Researcher: A helix-borne leucine sits at the centre of this site on an AlpA family phage regulatory protein from Burkholderiaceae.

The target is: MLNAKKLGLEVFLRESQLLGERFVPFTKATLWRKVRDKSFPQPVKLSAGVTAWKLSDVQEWQRAQLAAAGAQ

The starting nanobody, numbered sequentially, is: QVQLVESGGGLVQAGGSLRLSCAASGRTSGIVGMGWFRQAPGKERDIVAAILWSGGSTYYADSVKGRFTISRDNAKNTVYLQMNSLKPEDTAVYYCNAYRWSGGSLEPPDSWGQGTQVTVSS

Co-folded model of the target and the binder:
């Protein structure tokens, strides 16, 4: 991975990282359903055929989950 | 079931610092993050800070932002809370807990440890 954080650049996550590294509890089908119904952040195209999520968007979603868990 | 052991509390003057530790043991598989909570006398237990393993997302209550830092030990189910610029209103019993995904949401277990007392004198 390039020194994106050192330069203040955004880090991107591919679907396989997002699901396989447990950033979210979703199956692939669930992930894309939530993207479609807008209950999970929209991905971006980095290039033709390359779809990814901004880490900052995923972290915002994660923070919302943490806040909701703490309120209970 | 998971066992949670908090340590590092004590008596400190306002403006001082403390570092809390929390270790989780027992049924630790499936833990995706950990958090710190506190309960002052006569008040409900409130979230203070939390961290998720993947992505390193952190959450802080507004009352502690900029003063407290949560961190984790990458090799262990252990988290730390560095508390700087302590104020008398930070006086409380501090508890940690662990998060799991449940039904698409994060939930801590129902069980709590004994906690660690933090007392900040003016």
């Amino acid at each position: 991975m390039l020194n994106a954080k050192k330069l203040g650049l955004e880090v991107f996550l591919r679907e396989s990282q997002l699901l396989g590294e447990r950033f979210v509890p979703f199956t692939k089908a669930t992930l894309w359903r939530k993207v479609r119904d807008k209950s999970f952040p929209q991905p971006v195209k980095l290039s033709a055929g390359v779809t990814a999520w901004k880490l900052s968007d995923v972290q915002e979603w994660q923070r919302a989950q943490l806040a909701a868990a703490g309120a209970q | 079931q998971v066992q949670l052991v908090e340590s590092g509390g004590g008596l400190v003057q306002a403006g001082g610092s403390l570092r809390l530790s929390c270790a989780a043991s027992g049924r630790t598989s499936g833990i995706v993050g950990m958090g710190w909570f506190r309960q002052a006398p006569g008040k409900e237990r409130d979230i203070v800070a939390a961290i998720l393993w993947s992505g390193g997302s952190t959450y802080y209550a507004d009352s502690v932002k900029g003063r407290f830092t949560i961190s984790r030990d990458n090799a262990k189910n252990t988290v730390y809370l560095q508390m700087n610029s302590l104020k008398p209103e930070d006086t409380a019993v501090y508890y940690c807990n662990a998060y799991r995904w449940s039904g698409g949401s994060l939930e801590p277990p129902d069980s709590w440890g004994q906690g660690t007392q933090v007392t900040v004198s003016s």

Modeller: That is target Leu66, met by the binder's CDR2 and CDR3 loops. All structures and binding changes here are computed, with no measurement to confirm them. Each design builds on the best so far, the template.

Researcher: After P108A, how well does the nanobody bind?

Modeller: Probably better, so this becomes the template. Neither proline nor alanine at this CDR3 position steadily touches the target, so contacts don't explain the gain.

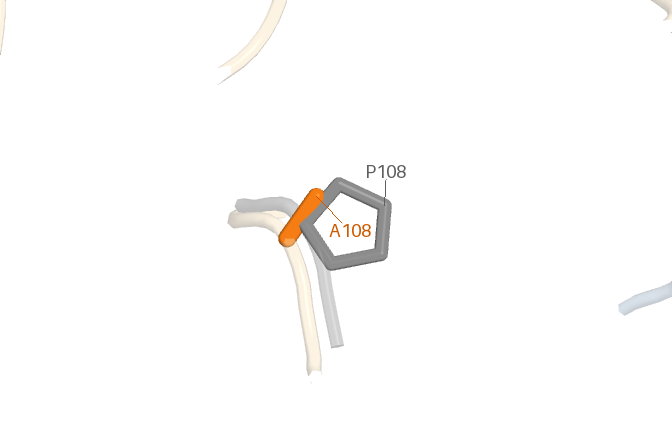
P108A, with the old side chain gray and the new orange; target residues, otherwise blue, are too distant to appear. Dashes in these pictures mark polar contacts in a single prediction; the description keeps to bonds found in a majority of the models.

Researcher: Do S57R and Y59F strengthen or weaken the grip?

Modeller: They are predicted to weaken it greatly. In CDR2, Ser57 hydrogen-bonds to target Gln62 and the Gln59 backbone, while Tyr59 rests against target Leu66 and Ala67. The variant has no reliable placement. Arginine may be too bulky, but neither swap is isolated.

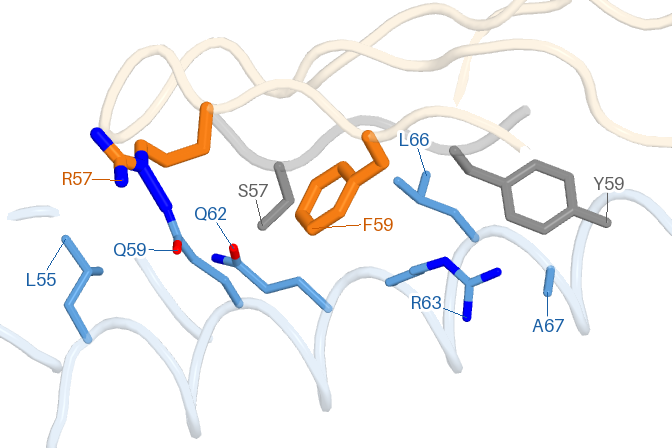
S57R and Y59F with target Gln59, Gln62, Leu66 and Ala67.

Researcher: Where does A50V land relative to the template?

Modeller: Below it, by prediction. This CDR2 alanine grazes target Leu66. Valine packs against it, but binder Tyr99 loses target Leu66 and Ala69, suggesting that the added bulk displaces a neighbour.

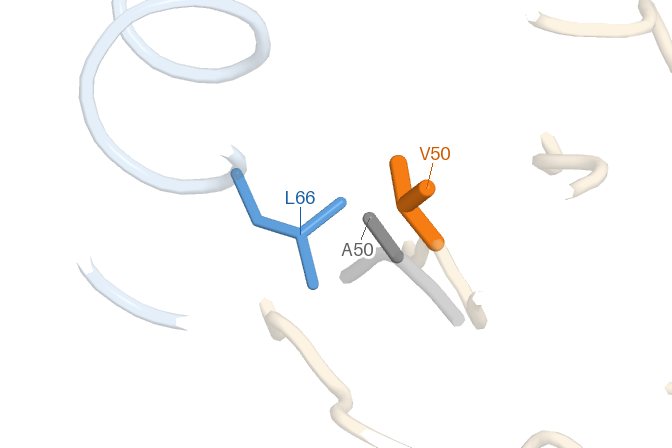
A50V beside target Leu66.

Researcher: How well does it bind with S54W and S57V?

Modeller: Probably far less well, and no dependable pose emerges. In the template, CDR2's Ser54 hydrogen-bonds to the target's Glu21 backbone and touches its Phe23. Both swaps replace small hydrogen-bonding side chains with hydrophobic ones, which may suit this polar patch poorly.

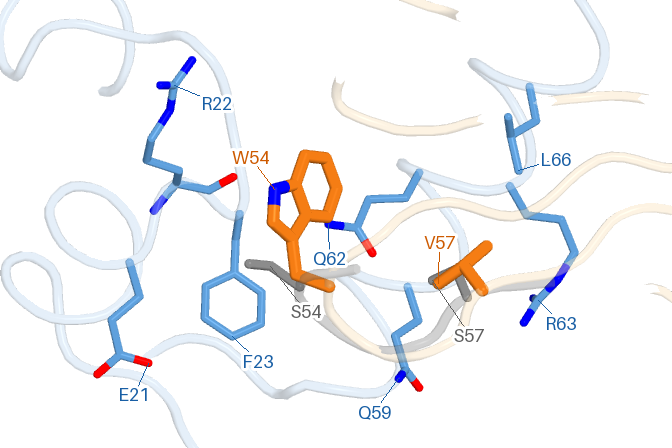
S54W and S57V with target Glu21, Phe23, Gln59 and Gln62.

Researcher: What do L52Q and G55Y do to the grip?

Modeller: They sharply weaken the predicted grip, leaving the pose uncertain. In CDR2, Leu52 lies against target Gln62 and Leu66, and Gly55's backbone bonds to target Gln59. Lost hydrophobic packing or a crowded turn could be responsible.

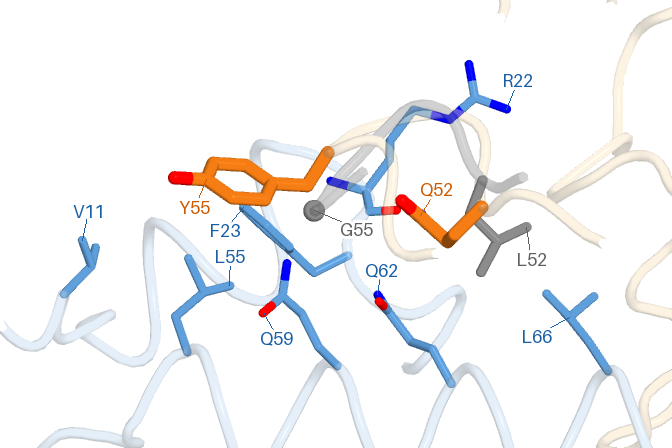
L52Q and G55Y with target Gln59, Gln62 and Leu66.

Researcher: Where does the design with L52Y and S105G rank?

Modeller: Above the template in the predictions, and both swaps carry forward. Tyr52 keeps leucine's contacts, adds target Phe23 and Trp61, and hydrogen-bonds to the Phe23 backbone. CDR3's Gly105 just brushes target Gln65, where serine had no steady contact, while Trp101 loses target Val24 and Gln65. Tyrosine's ring and hydroxyl look well suited here, though the swaps aren't separated.

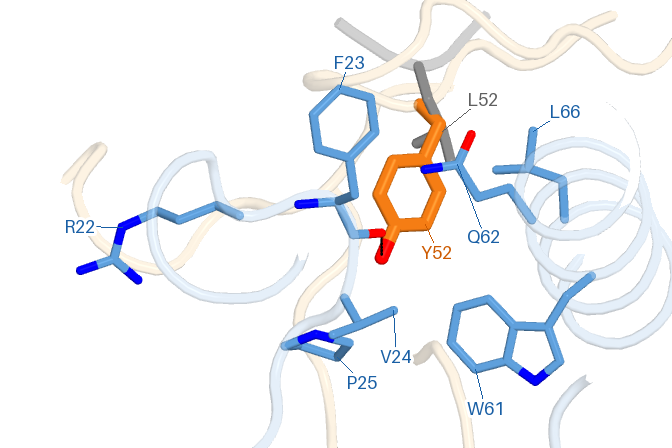
L52Y among target Phe23, Trp61, Gln62 and Leu66.

Researcher: After Y52H, how well does it bind?

Modeller: Probably much less well. Histidine touches target Phe23 and bonds to Gln62, but gives up the target's Trp61, Leu66 and Phe23 backbone. Binder Tyr59 also loses Leu66. The shorter ring seems unable to span the site, and a new bond from Ser54 to target Arg22 doesn't compensate.

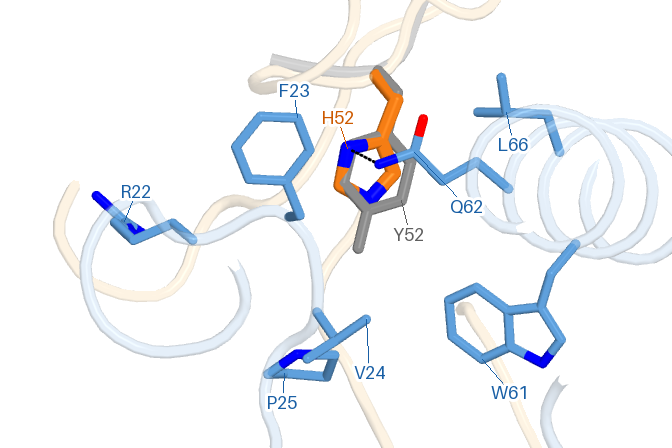
Y52H with target Phe23, Trp61, Gln62 and Leu66.

Researcher: Does Y59L tighten or loosen the hold?

Modeller: It is expected to loosen it. Leucine still meets target Leu66 and Ala67, but framework Ile47 loses target Gly70, and Tyr52 stops packing against target Phe23. The cost may be indirect.

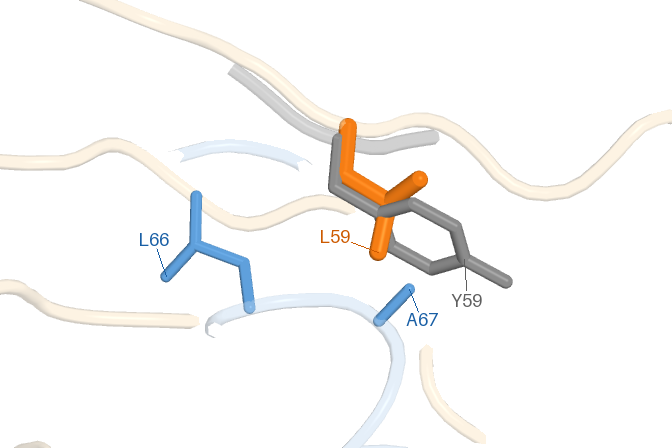
Y59L beside target Leu66 and Ala67.

Researcher: Where does Y52F land against the template?

Modeller: Below it, as modelled. Without the hydroxyl, the bond to target Phe23 disappears and the ring keeps only the target's Gln62 and Leu66. Binder Thr28, Ile31 and Trp53 pick up target Arg22, while Ala50 and Tyr99 lose target Leu66. The hydroxyl apparently helps seat the binder.

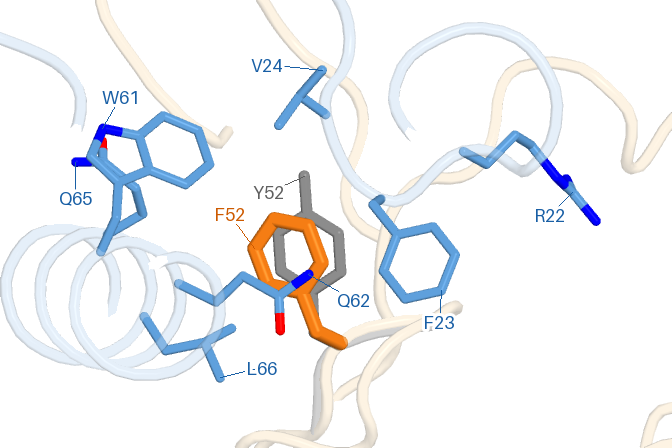
Y52F with target Arg22, Phe23, Gln62 and Leu66.

Researcher: How is binding after Y52H and L106M?

Modeller: Probably far poorer. Methionine in CDR3 preserves leucine's contacts with target Gln65 and Leu66. His52 again lacks the bond to target Phe23, and other binder residues gain target Arg22 or lose Leu66. Histidine alone is similarly costly, so methionine's effect is unclear.

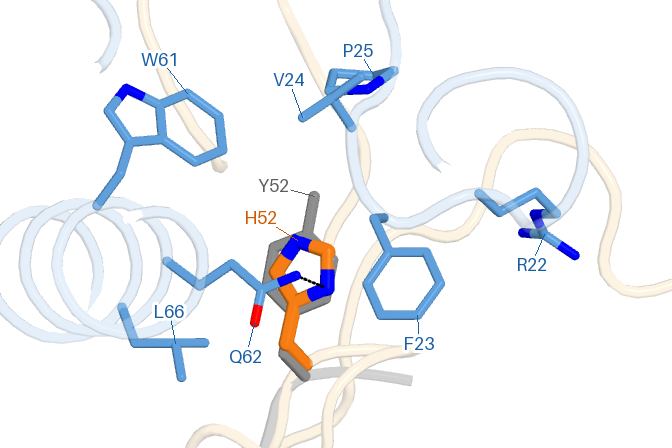
Y52H with target Arg22, Phe23, Gln62 and Leu66.

Researcher: Do T58S and W101Y weaken or strengthen the grip?

Modeller: They weaken it markedly, by prediction. Either residue at CDR2 position 58 only skims target Arg63 and Leu66. In CDR3, Tyr101 keeps target Pro25 and Phe26 but loses Trp61, and Tyr52 lets go of target Phe23. Tryptophan's larger ring may support both contacts.

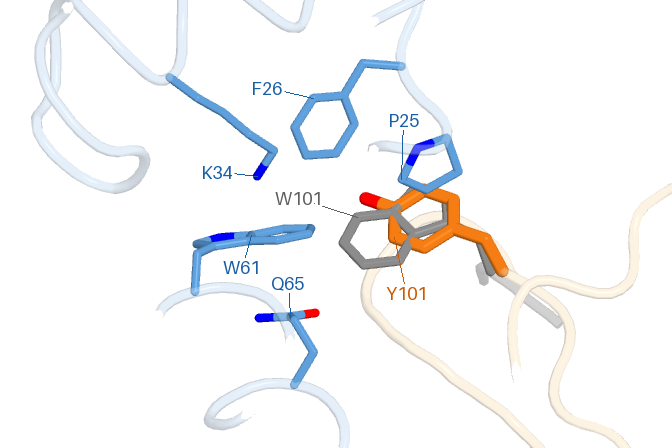
W101Y with target Pro25, Phe26 and Trp61.

Researcher: Where do Y59T and P109G put the design?

Modeller: Above the template in predicted binding, so both are kept. Thr59 retains target Leu66 and trades Ala67 for Arg63. CDR3 position 109 has no steady contact either way, but nearby Leu106 gains a backbone bond to target Gln72, which binder Glu107 now touches too. Glycine may free the loop, though either swap could supply the gain.

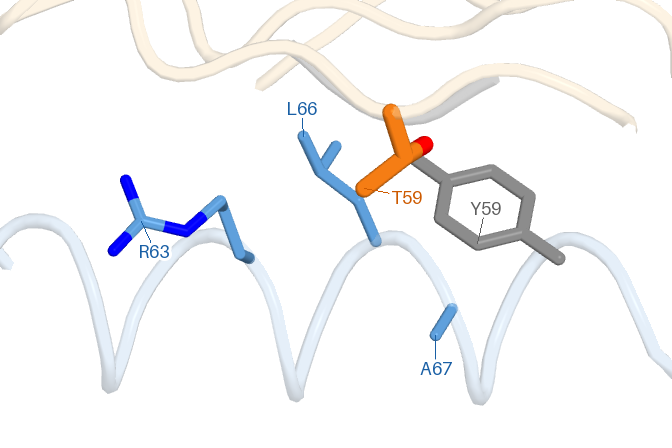
Y59T with target Arg63, Leu66 and Ala67.

Researcher: With S54R and Y99L, how well does it bind?

Modeller: Probably much worse. Arg54 keeps serine's contacts and adds target Arg22. But where CDR3's Tyr99 covers target Leu66 and Ala69, leucine scarcely reaches Leu66. Binder Tyr52 and Ser57 also lose packing, so the losses plausibly outweigh the addition.

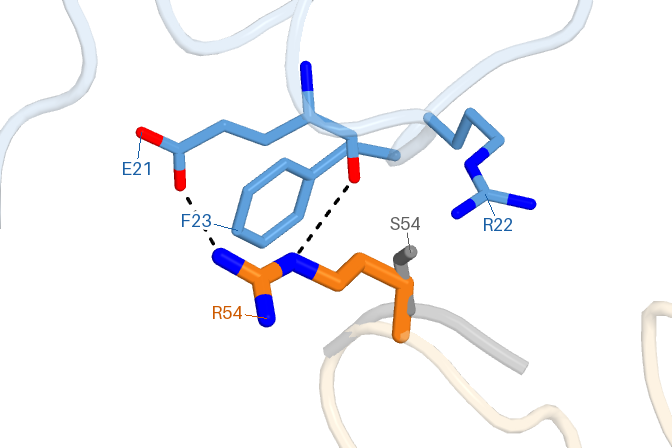
S54R with target Glu21, Arg22 and Phe23.

Researcher: Is the grip stronger or weaker with Y99W and L106F?

Modeller: Far weaker, as computed. Trp99 keeps tyrosine's partners, but Phe106 loses target Leu66, Trp101 loses target Trp61, and Glu107 loses target Gln72. The two larger side chains may crowd CDR3 against the helix.

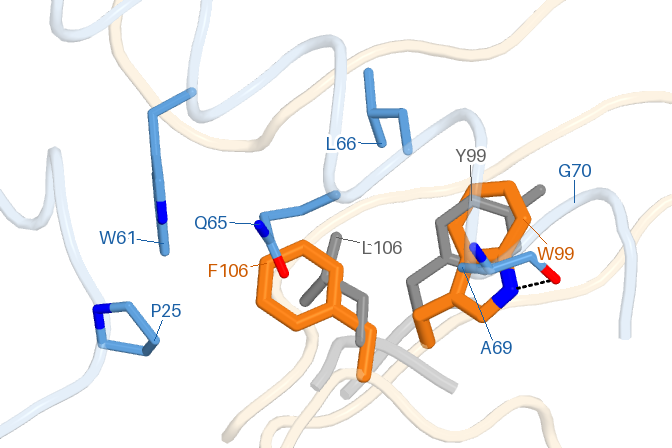
Y99W and L106F with target Trp61, Gln65, Leu66 and Ala69.

Researcher: Where does the design with G30S and Y52F stand?

Modeller: Below the template, by prediction. Ser30 in CDR1 lightly touches target Arg22, where glycine had no steady contact, and binder Thr28 and Trp53 engage it too. Phe52 loses target Phe23 and Glu107 loses target Gln72. The missing hydroxyl is again a likely cause.

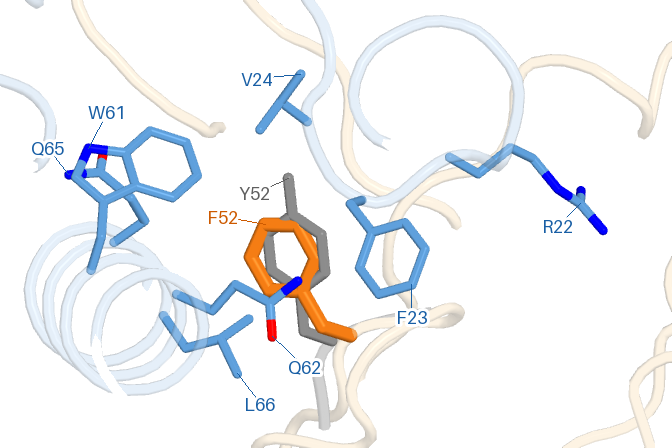
Y52F with target Phe23, Trp61, Gln62 and Leu66.

Researcher: How well does it bind after I51Y and S57P?

Modeller: Probably far less well, with no trustworthy pose. CDR2's Ile51 hardly touches target Leu66, so tyrosine might disturb the binder itself. Proline removes Ser57's hydrogen-bonding hydroxyl and constrains the backbone. Either could be responsible.

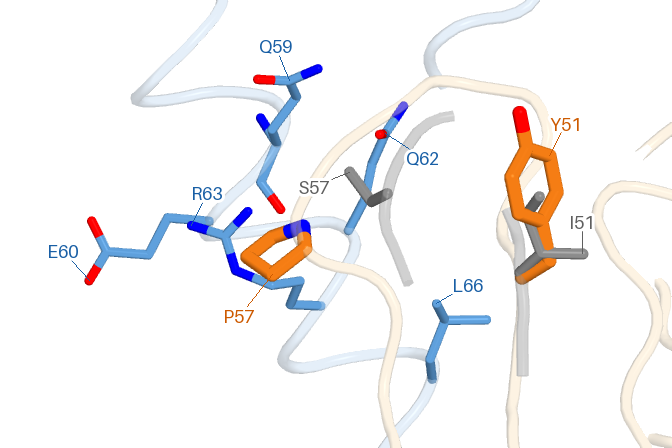
I51Y and S57P laid onto the template's pose, with target Gln59, Gln62 and Leu66.

Researcher: Do T59Y and Y99L tighten or loosen the hold?

Modeller: They are predicted to loosen it greatly. Tyr59 trades target Arg63 back for Ala67, and Leu99 again loses target Ala69 and only grazes Leu66. Both Y99L designs fare badly, suggesting that the ring matters, though that swap never appears alone.

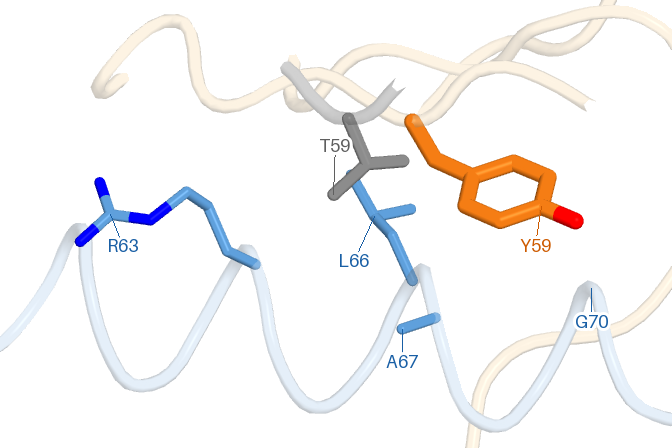
T59Y with target Arg63, Leu66 and Ala67.

Researcher: Which design is best overall?

Modeller: The one carrying L52Y, Y59T, S105G, P108A and P109G. It is predicted to bind far better than the start, with a confidently modelled interface.

Its sequence is: QVQLVESGGGLVQAGGSLRLSCAASGRTSGIVGMGWFRQAPGKERDIVAAIYWSGGSTTYADSVKGRFTISRDNAKNTVYLQMNSLKPEDTAVYYCNAYRWSGGGLEAGDSWGQGTQVTVSS

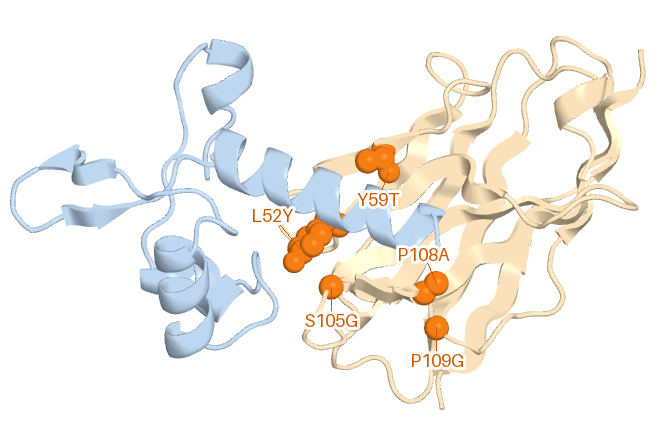
The final complex, with the target pale blue, the binder pale orange and side chains changed from the start as orange spheres.

Researcher: What does this target want from a binder?

Modeller: The predictions favor tyrosine at binder position 52, bridging target Phe23, Trp61, Gln62 and Leu66 and bonding to the Phe23 backbone. Nearby, small Ser54, Gly55 and Ser57 supply hydrogen bonds to target Glu21, Gln59 and Gln62.

Around target Leu66, they favor the binder's small Ala50, compact Thr59, aromatic Tyr99 and aliphatic Leu106. Trp101's broad ring covers target Pro25, Phe26, Lys34 and Trp61. Alanine is preferred to proline at binder position 108, while Gly105, Gly109 and Thr59 are supported only in paired swaps.

They argue against histidine or phenylalanine at 52, extra bulk at 50, and the combinations that replace Ser57, Tyr99 or Trp101. Extra contacts with target Arg22 don't appear to repay losses at its Phe23 and Leu66.